# Side-chain replacements in an antibody Fv against amicyanin

The starting design was an antibody Fv, made of a VH and a VL domain, modelled against a patch of strands and loops on amicyanin from Alphaproteobacteria. All structures and binding effects described here were predicted by computation, and none was measured.

Target sequence: MRLISRRTMLAILAGMSFAPAVAARADTQLHVIEIDKMKFGAAPAEIHVGDTIVWKNIDLVKHTATARDGSFDIDLPRKSQDSMIVKTPGTVEVYCRYHPGMIMTLVVTA

Starting design: VH: QVQLVQSGAEVKKPGASVKVSCKASGYTKTSYRINWVRQAPGQGLEWMGEIHPNKGYAYYDEKFQGRVTMTRDTSISTAYMELSRLRSDDTAVYYCARTGPVGARDLAYWGQGTTVTVSS VL: DIQMTQSPSFLSASVGDRVTITCRASQSIDDYLAWYQQKPEKAPKRLIYKASNLASGVPSRFSGSGSGTEFTLTISSLQPEDFATYYCQQVYTPTYTFGQGTKLEIK

Structure prediction before any mutation:
């Protein structure tokens, strides 16, 4: 029962302390949402405050990505893209100002 | 305090152009769209278009497409509407207006109006 | 374009009357309708947004209702300062079309 060295136990504790998602959580993620055929693409499964969303319009008509709550309103000319940093947690409905039936929901966690 | 203050009355000849300004004050963000609405004497309200100040993209009613240009200068919080090739039936009061929230579409704040007279 | 038809075009009423103005859209606009009041020589003033929400500072005698294609503006007890022209506007999709207006005059 004296086969476990103190270095092995320290390495395990140091490894567990280092393994926290601190490095993964410190790095923000980039999410691409395509707009095609008059529809927003699928909402990303996990969006955190500080992440970047790239709205990519591959349609031949202009769109917007406009938050119903007024937190953002992004013009997207045909075949263009633009990005934003997500700043507020919660659920936000996004719509196109030119095509009111174009709607999606983003869920943002802190 | 949100205020939209427009430039003064103008008298123009047919074929000329007019440029109306709309200076915004009373708020710290310049990300609100500015709408332009006109009203001929004795007539109703007519929506002309809107401009988003961030990148200066505009959307026009197709009735005015090709004659109207909407621009802005964010350094002085001012939007502009220019109408070219004026005709006598362009005689109207021209309003600028702003939404309440950034993503809203109804017009919460209105300028005082600018009378443009096109004399033939 | 979505056409907006107001009725009546002209209305004569007395102080204290209940007044109803209607607006019909040529296609469904859900609840994306606003109502404005305009007095002579003045800019329009928003009364109602999203069909039924009373704008800040607007007296509670004003109310709006409807969705889809049929909308109403009601003034429950007409006051002297309510004599004006009233406009509806669809804000569902550009072009953001106005109704032709309803002029409300004192009897």
């Amino acid at each position: 029962m004296r086969l476990i060295s103190r270095r092995t136990m320290l390495a395990i504790l140091a490894g567990m302390s280092f393994a926290p998602a601190v490095a993964a959580r410190a790095d923000t993620q980039l999410h691409v949402i395509e707009i095609d055929k008059m529809k927003f693409g699928a909402a990303p499964a996990e969006i955190h405050v500080g992440d970047t969303i790239v709205w990519k319009n591959i349609d031949l008509v202009k769109h917007t990505a406009t938050a119903r709550d007024g937190s953002f309103d992004i013009d997207l000319p045909r075949k263009s893209q633009d990005s934003m940093i997500v700043k507020t947690p919660g659920t936000v409905e996004v719509y196109c100002r030119y095509h009111p039936g174009m709607i999606m929901t983003l869920v943002v966690t802190a | 305090q949100v205020q939209l203050v427009q430039s003064g009355a103008e008298v123009k000849k047919p074929g000329a152009s007019v440029k109306v300004s709309c200076k915004a004050s009373g708020y710290t963000k310049t990300s609100y769209r500015i709408n332009w609405v006109r009203q001929a004497p004795g007539q109703g309200l007519e929506w002309m278009g809107e401009i988003h100040p961030n990148k200066g993209y505009a959307y026009y009613d197709e009735k005015f497409q090709g004659r109207v240009t909407m621009t802005r200068d964010t350094s002085i919080s001012t939007a502009y509407m220019e109408l070219s090739r004026l005709r006598s039936d362009d005689t109207a009061v021209y309003y600028c207006a702003r939404t309440g929230p950034v993503g809203a579409r109804d017009l919460a704040y209105w300028g005082q109006g600018t009378t443009v007279t096109v004399s033939s | 374009d979505i056409q907006m038809t107001q009725s009546p075009s002209f209305l004569s009423a007395s102080v204290g009357d209940r007044v109803t103005i209607t607006c019909r859209a040529s296609q469904s606009i859900d609840d994306y309708l606003a109502w404005y009041q305009q007095k002579p020589e003045k800019a329009p003033k928003r009364l109602i947004y999203k069909a039924s929400n009373l704008a800040s500072g607007v007296p509670s005698r004003f109310s709006g209702s409807g969705s889809g294609t049929e909308f109403t503006l009601t003034i429950s007890s007409l006051q002297p300062e309510d004599f004006a022209t009233y406009y509806c506007q669809q804000v569902y999709t550009p072009t953001y079309t106005f109704g032709q207006g309803t002029k409300l005059e004192i009897k």

Residues are numbered sequentially along each chain, without an antibody numbering scheme. Binder residues are labelled VH or VL.

VH supplied the salt bridges: VH Arg33 paired with target Asp73 and Asp75, VH Lys55 with target Asp82, and VH Glu50 with target Arg97. VH Tyr57 lay against target Asp75 and Pro77, while CDR-H3 reached target Gly70, Tyr95 and Arg97. In VL, CDR-L3 rested on the target loop carrying Tyr98 and Pro100, and CDR-L1 met target Arg68. Each round made one replacement in the running best, initially this design, and was judged against it.

## Round 1: VH Val102 to Pro

VH Val102, in CDR-H3, rested against target Gly70. Replacing it with proline left predicted binding about the same, so valine stayed. Proline touched the same glycine, suggesting that either small nonpolar side chain served in this setting.

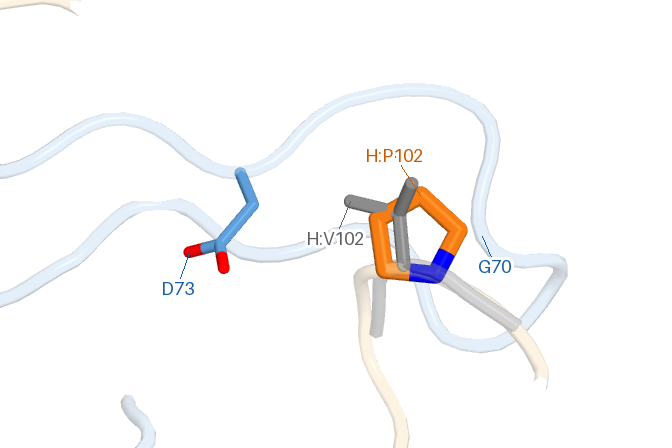
VH Val102 to Pro, with the old side chain in gray, the new one in orange, and target Gly70 and Asp73 in blue. Only one of the repeated predictions is pictured each time, with dashes for its possible hydrogen bonds; a bond that most other predictions lack is treated as absent in the text.

## Round 2: VL Thr93 to Ile

VL Thr93, in CDR-L3, hydrogen-bonded to the backbone of target Tyr98 and lay against target Pro100. The predicted effect of isoleucine was negative, and threonine was retained. The variant could not be placed reliably on the target. Isoleucine is branched like threonine but has no hydroxyl, so the missing hydrogen bond is a plausible cause.

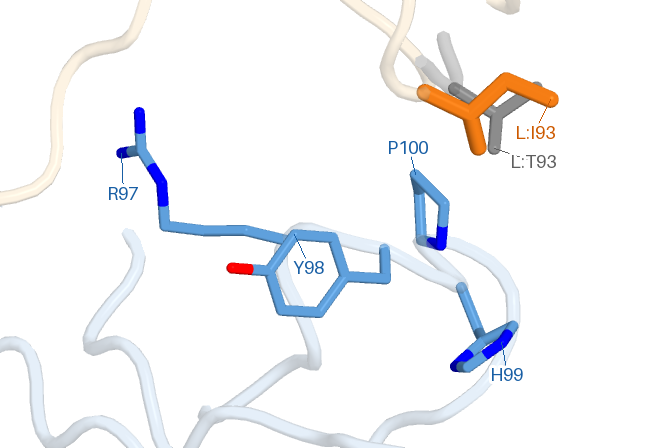
VL Thr93 to Ile, beside target Arg97, Tyr98, His99 and Pro100.

## Round 3: VH His52 to Asn

In CDR-H2, VH His52 touched target Asp73 and Asp75 and hydrogen-bonded to the backbone of the former. The asparagine variant was predicted to bind more tightly and became the running best. Asparagine kept the backbone bond and added a hydrogen bond to target Asp75. Its small amide probably suited this acidic spot better than the ring had.

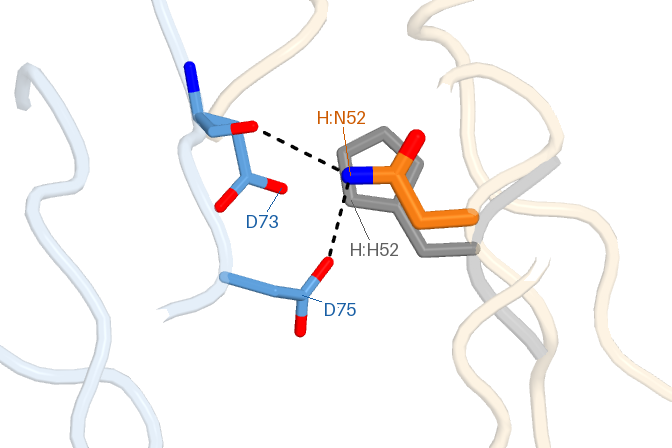
VH His52 to Asn, with target Asp73 and Asp75.

## Round 4: VH Arg33 to Asn

VH Arg33, in CDR-H1, formed salt bridges with target Asp73 and Asp75 and lay against target Arg97 despite their like charges. Asparagine had a strongly negative predicted effect and was dropped. No dependable binding arrangement emerged, but a short, neutral side chain presumably could not stand in for those salt bridges.

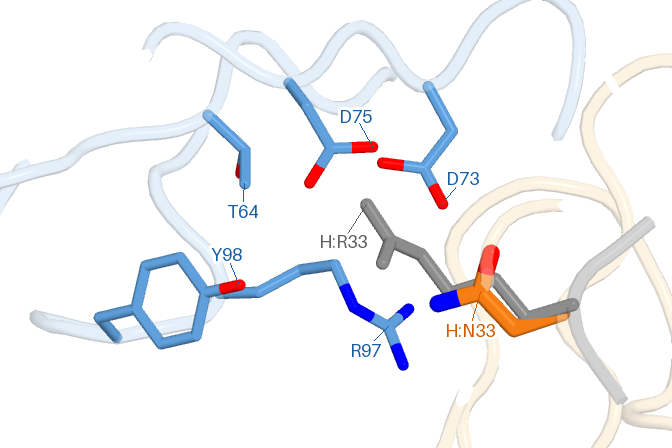
VH Arg33 to Asn, overlaid on the earlier design's pose near target Asp73, Asp75 and Arg97.

## Round 5: VH Arg105 to Phe

VH Arg105, in CDR-H3, hydrogen-bonded to target Tyr95, touched that residue and target Arg97, and sat close to the positive charge of target Arg68. With phenylalanine the predicted effect was positive, and the replacement joined VH Asn52 in the running best.

The ring lay against target Thr66, Asp73 and Arg97, and VL Pro94 gained contact with target Arg97. Relief of charge repulsion, perhaps helped by the new packing, likely outweighed the lost hydrogen bond.

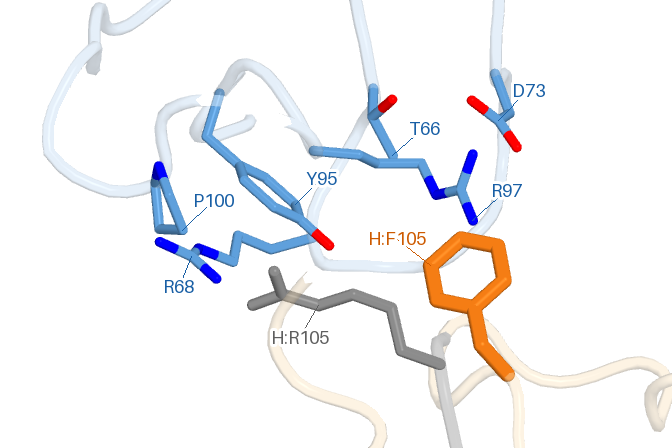
VH Arg105 to Phe, among target Thr66, Arg68, Asp73, Tyr95 and Arg97.

## Round 6: VL Tyr96 to Glu

In the running best, VL Tyr96 of CDR-L3 hydrogen-bonded to target Arg97. Glutamate made no appreciable difference to predicted binding, and tyrosine stayed. A salt bridge to the same arginine took the place of the hydrogen bond. The cost of stripping water from a carboxylate may have cancelled the added attraction.

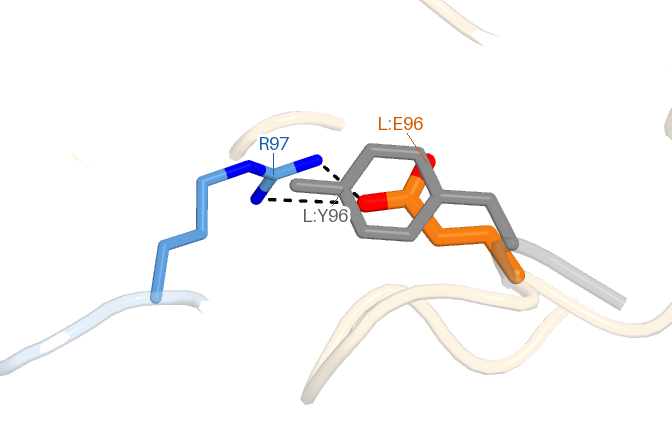
VL Tyr96 to Glu, next to target Arg97.

## Round 7: VH Arg33 to Tyr

Tyrosine replaced VH Arg33, the partner of target Asp73 and Asp75. This variant was predicted to bind much more weakly and was set aside. Its position on the target was uncertain. Tyrosine offers bulk and a hydroxyl, but these apparently could not substitute for a positive charge.

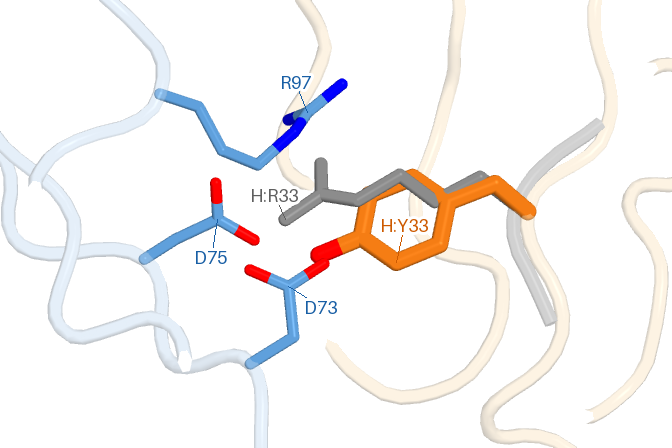
VH Arg33 to Tyr, superimposed on the earlier design's pose with target Asp73, Asp75 and Arg97.

## Round 8: VH Lys55 to Tyr

VH Lys55, in CDR-H2, made a salt bridge with target Asp82. The predicted effect of tyrosine was strongly negative, so lysine remained. The modelled complex was too uncertain for contacts to be read. Loss of the charge pair is the simplest explanation, although the ring may also have fitted poorly.

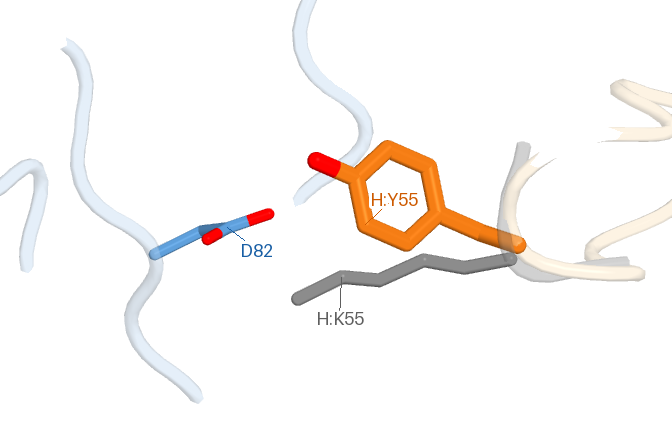
VH Lys55 to Tyr, laid onto the earlier design's pose beside target Asp82.

## Round 9: VH Phe105 to Pro

VH Phe105 lay against target Thr66, Asp73 and Arg97. With proline, predicted binding was essentially unchanged, and the running best kept phenylalanine.

Proline touched only target Arg97, with which VL Thr93 and VL Pro94 lost their contacts. In exchange, the backbone of VH Gly103 hydrogen-bonded to target Tyr95 and the target Arg68 backbone, and VH Asn52 regained a bond to the target Asp73 backbone that had lapsed. These shifts may have balanced out. The tie also suggests that removing the charge mattered more in round 5 than adding an aromatic ring.

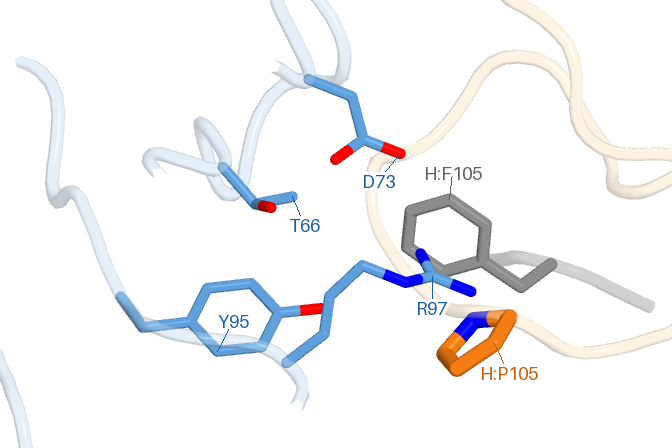
VH Phe105 to Pro, with target Thr66, Asp73, Tyr95 and Arg97.

## Round 10: VH Val102 to Pro

By this stage VH Val102 had no consistent contact with the target. The proline variant was predicted to bind much more tightly and became the running best. Proline settled against target Gly70, and in CDR-H2 the backbone of VH Ala58 gained a hydrogen bond to target Lys62.

The same replacement had been neutral in round 1, before VH Asn52 and VH Phe105 were present. Proline restricts the backbone and may have held the altered CDR-H3 against the target, though which earlier replacement enabled this was not isolated. The value of a replacement can depend on the sequence around it.

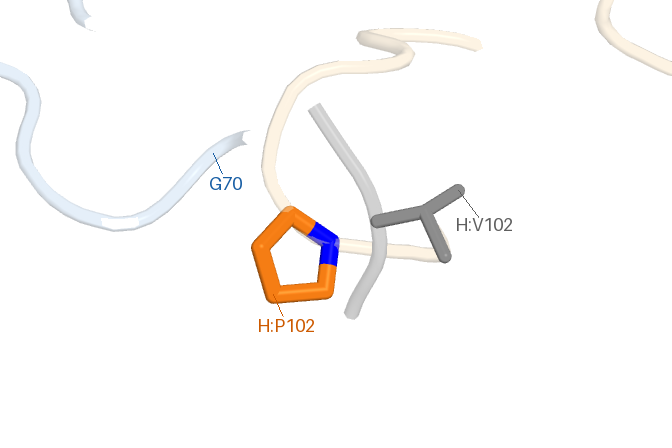
VH Val102 to Pro, beside target Gly70.

## Round 11: VH Tyr59 to Leu

VH Tyr59, in CDR-H2, leaned on target Lys62 and Tyr98. Leucine had a strongly negative predicted effect and was not kept. It reached only target Tyr98, and the bond from VH Ala58 to target Lys62 disappeared. The longer aromatic side chain probably helped hold that lysine in position.

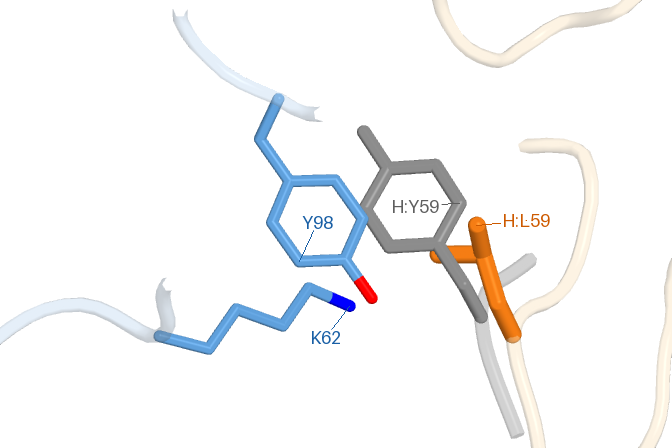
VH Tyr59 to Leu, with target Lys62 and Tyr98.

## Round 12: VL Tyr96 to Trp

Tryptophan replaced VL Tyr96, which hydrogen-bonded to target Arg97. Much weaker binding was predicted, and tyrosine was retained.

Tryptophan pressed against target Arg97 and Tyr98 without that bond. VH Arg33 and VH Glu50 gained hydrogen bonds to target Tyr98, but VL Thr93 and VL Pro94 lost hold of target Arg97, and VH Phe105 left target Asp73. Since glutamate had been tolerated, this position seemed to need a polar partner for the arginine without extra bulk.

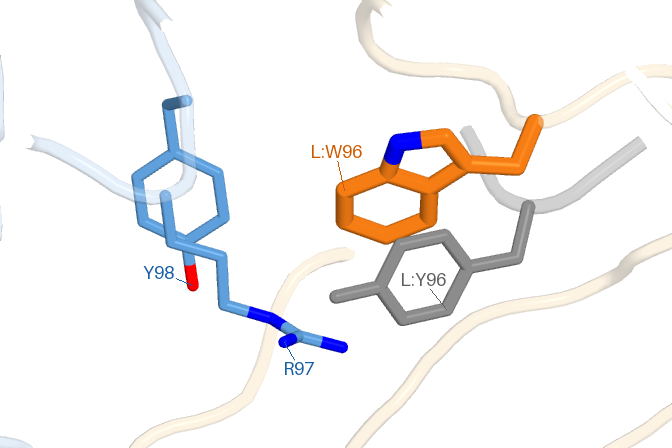
VL Tyr96 to Trp, near target Arg97 and Tyr98.

## Round 13: VH Ala58 to Ile

VH Ala58 hydrogen-bonded through its backbone to target Lys62. With isoleucine the design was predicted to bind far more weakly, so alanine stayed. The backbone bond survived, yet VH Arg33 no longer lay against target Arg97, nor VH Pro102 against target Gly70. The local contacts did not explain the result, though the extra bulk may have shifted the loops.

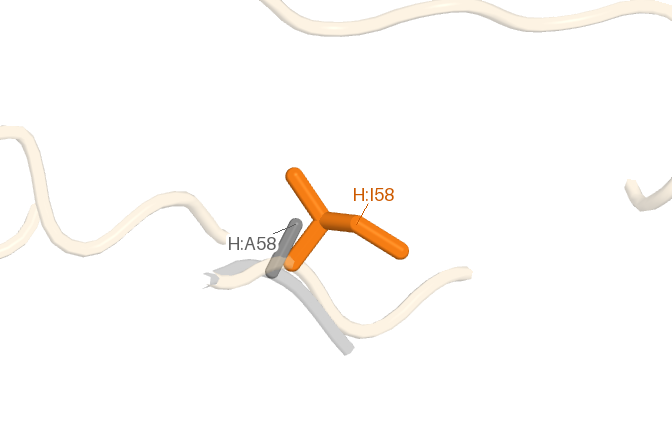
VH Ala58 to Ile, with no target residue close enough to be drawn.

## Round 14: VH Phe105 to Lys

Lysine replaced VH Phe105, whose ring touched target Thr66, Asp73 and Arg97. The predicted effect was strongly negative, and phenylalanine remained.

Lysine lay along target Tyr95 and Arg97. VH Asn52 and VH Ala104 gained hydrogen bonds, but VH Ala58 and VH Tyr59 lost target Lys62, and VL Thr93 lost its bond to the target Arg97 backbone. Both arginine and lysine fared worse than phenylalanine while proline matched it, which points to positive charge as the likely liability near target Arg68 and Arg97.

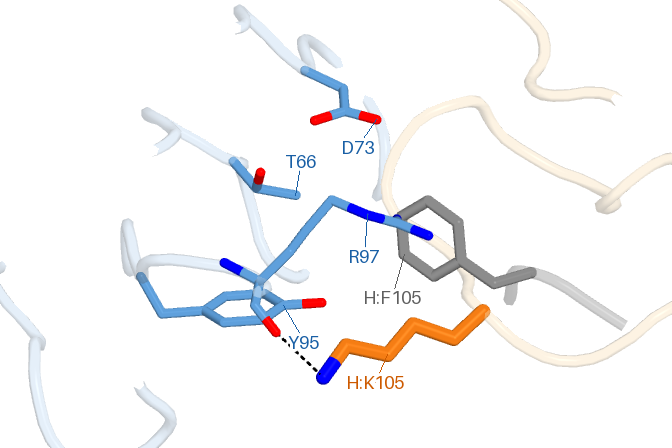
VH Phe105 to Lys, among target Thr66, Asp73, Tyr95 and Arg97.

## Round 15: VH Arg33 to Pro

VH Arg33 still bridged target Asp73 and Asp75 when it was replaced by proline. The variant was predicted to bind far more weakly and was discarded. It yielded no trustworthy model of the complex. The lost charge was probably responsible, and proline may also have distorted CDR-H1.

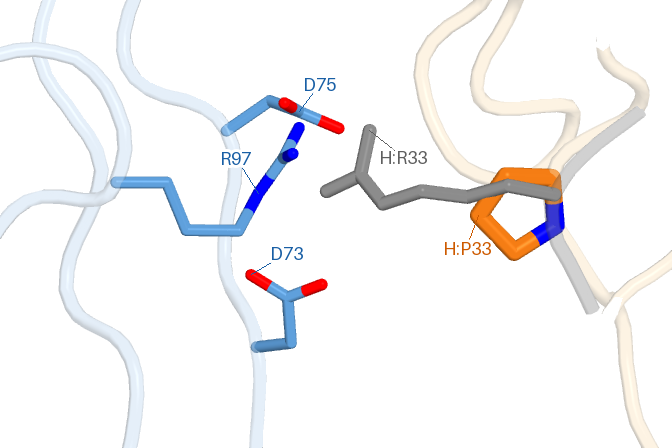
VH Arg33 to Pro, overlaid on the earlier design's pose beside target Asp73, Asp75 and Arg97.

## Round 16: VL Tyr32 to Phe

VL Tyr32, in CDR-L1, hydrogen-bonded to target Arg68. Phenylalanine had a negative predicted effect and was not adopted. Its ring only grazed the arginine. Because the two side chains differ by just a hydroxyl, that group's hydrogen bond was the likely contribution.

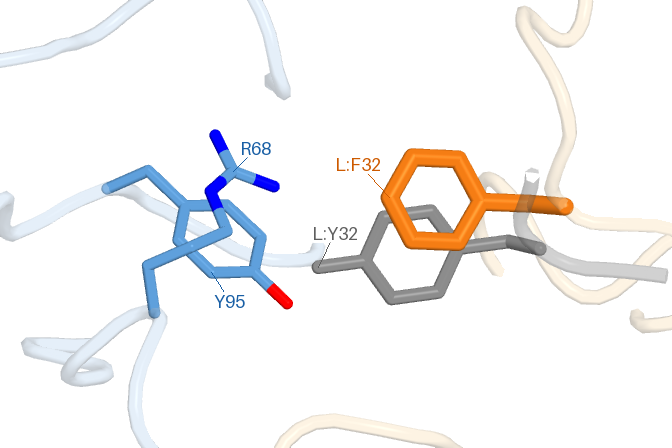
VL Tyr32 to Phe, with target Arg68 and Tyr95.

## Round 17: VH Arg33 to Ser

Serine replaced VH Arg33, which paired with target Asp73 and Asp75 and touched target Arg97. The predicted effect was strongly negative, so arginine stayed. How the variant would sit remained unresolved. Serine, asparagine, tyrosine and proline differ widely in shape but are all uncharged, suggesting that attraction to the aspartates outweighed any repulsion from target Arg97.

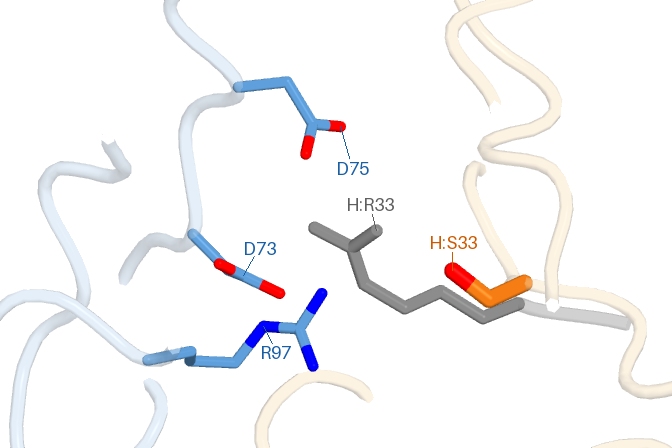
VH Arg33 to Ser, placed on the earlier design's pose with target Asp73, Asp75 and Arg97.

## Round 18: VH Gly103 to Ser

VH Gly103, in CDR-H3, only brushed target Gly70. The serine variant was predicted to bind much more weakly, and glycine was kept.

Serine found no lasting target contact. VH Pro102 lost target Gly70, VH Phe105 lost target Asp73 and VH Ala58 lost target Lys62, although VH Asn52 and VL Tyr32 gained contacts. Glycine allows backbone angles that other residues disfavor, and the loop's shape may have depended on them.

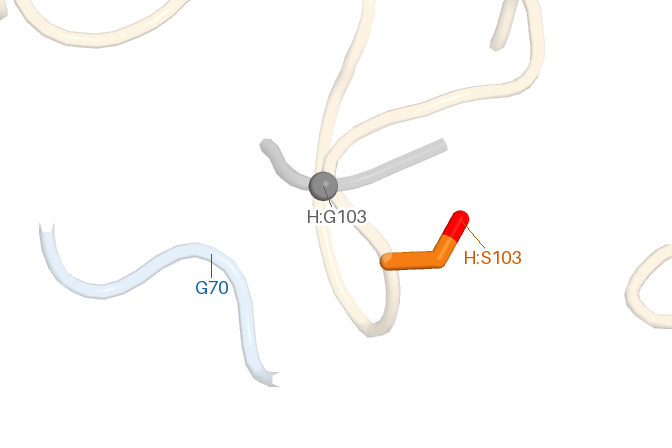
VH Gly103 to Ser, near target Gly70.

## The overall best design and what the predictions favor

The overall best was the design from round 10, carrying VH His52 to Asn, VH Val102 to Pro and VH Arg105 to Phe. It was predicted to bind much more tightly than the start, and its interface was modelled with confidence.

Final design: VH: QVQLVQSGAEVKKPGASVKVSCKASGYTKTSYRINWVRQAPGQGLEWMGEINPNKGYAYYDEKFQGRVTMTRDTSISTAYMELSRLRSDDTAVYYCARTGPPGAFDLAYWGQGTTVTVSS VL: DIQMTQSPSFLSASVGDRVTITCRASQSIDDYLAWYQQKPEKAPKRLIYKASNLASGVPSRFSGSGSGTEFTLTISSLQPEDFATYYCQQVYTPTYTFGQGTKLEIK

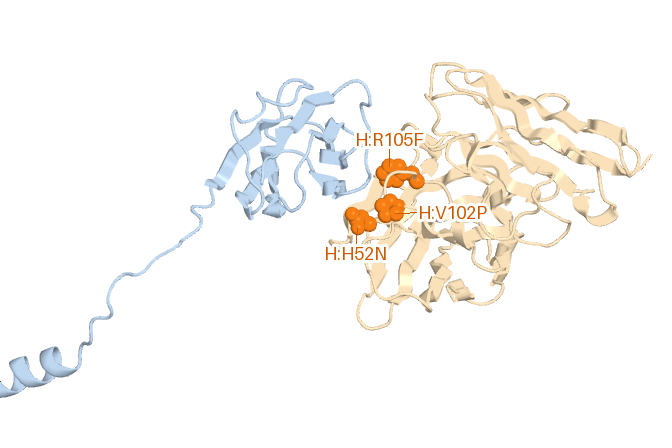
The whole final complex, with the target in pale blue, the binder in pale orange and the side chains that differ from the start as orange spheres.

The predictions favor matching charge to each part of this surface. The acidic strand residues call for positive partners, with VH Arg33 facing target Asp73 and Asp75 and VH Lys55 facing target Asp82, along with a small amide at VH position 52. Near target Arg68 and Arg97, the preference is for an uncharged residue such as phenylalanine at VH position 105 and for polar partners: tyrosine at VL position 32, and tyrosine or glutamate at VL position 96. VH Glu50 also paired with target Arg97 but was never varied.

Around these charges, the predictions favor an aromatic VH Tyr59 across target Lys62 and Tyr98, the hydroxyl of VL Thr93 against the target backbone, and VH Gly103 preceded by VH Pro102, the proline helping once the other two replacements were present. They disfavor removing the positive charge at VH position 33 or 55, placing one at VH position 105, deleting the hydroxyl at VL position 32 or 93, and adding bulk at VH position 58, VH position 103 or VL position 96.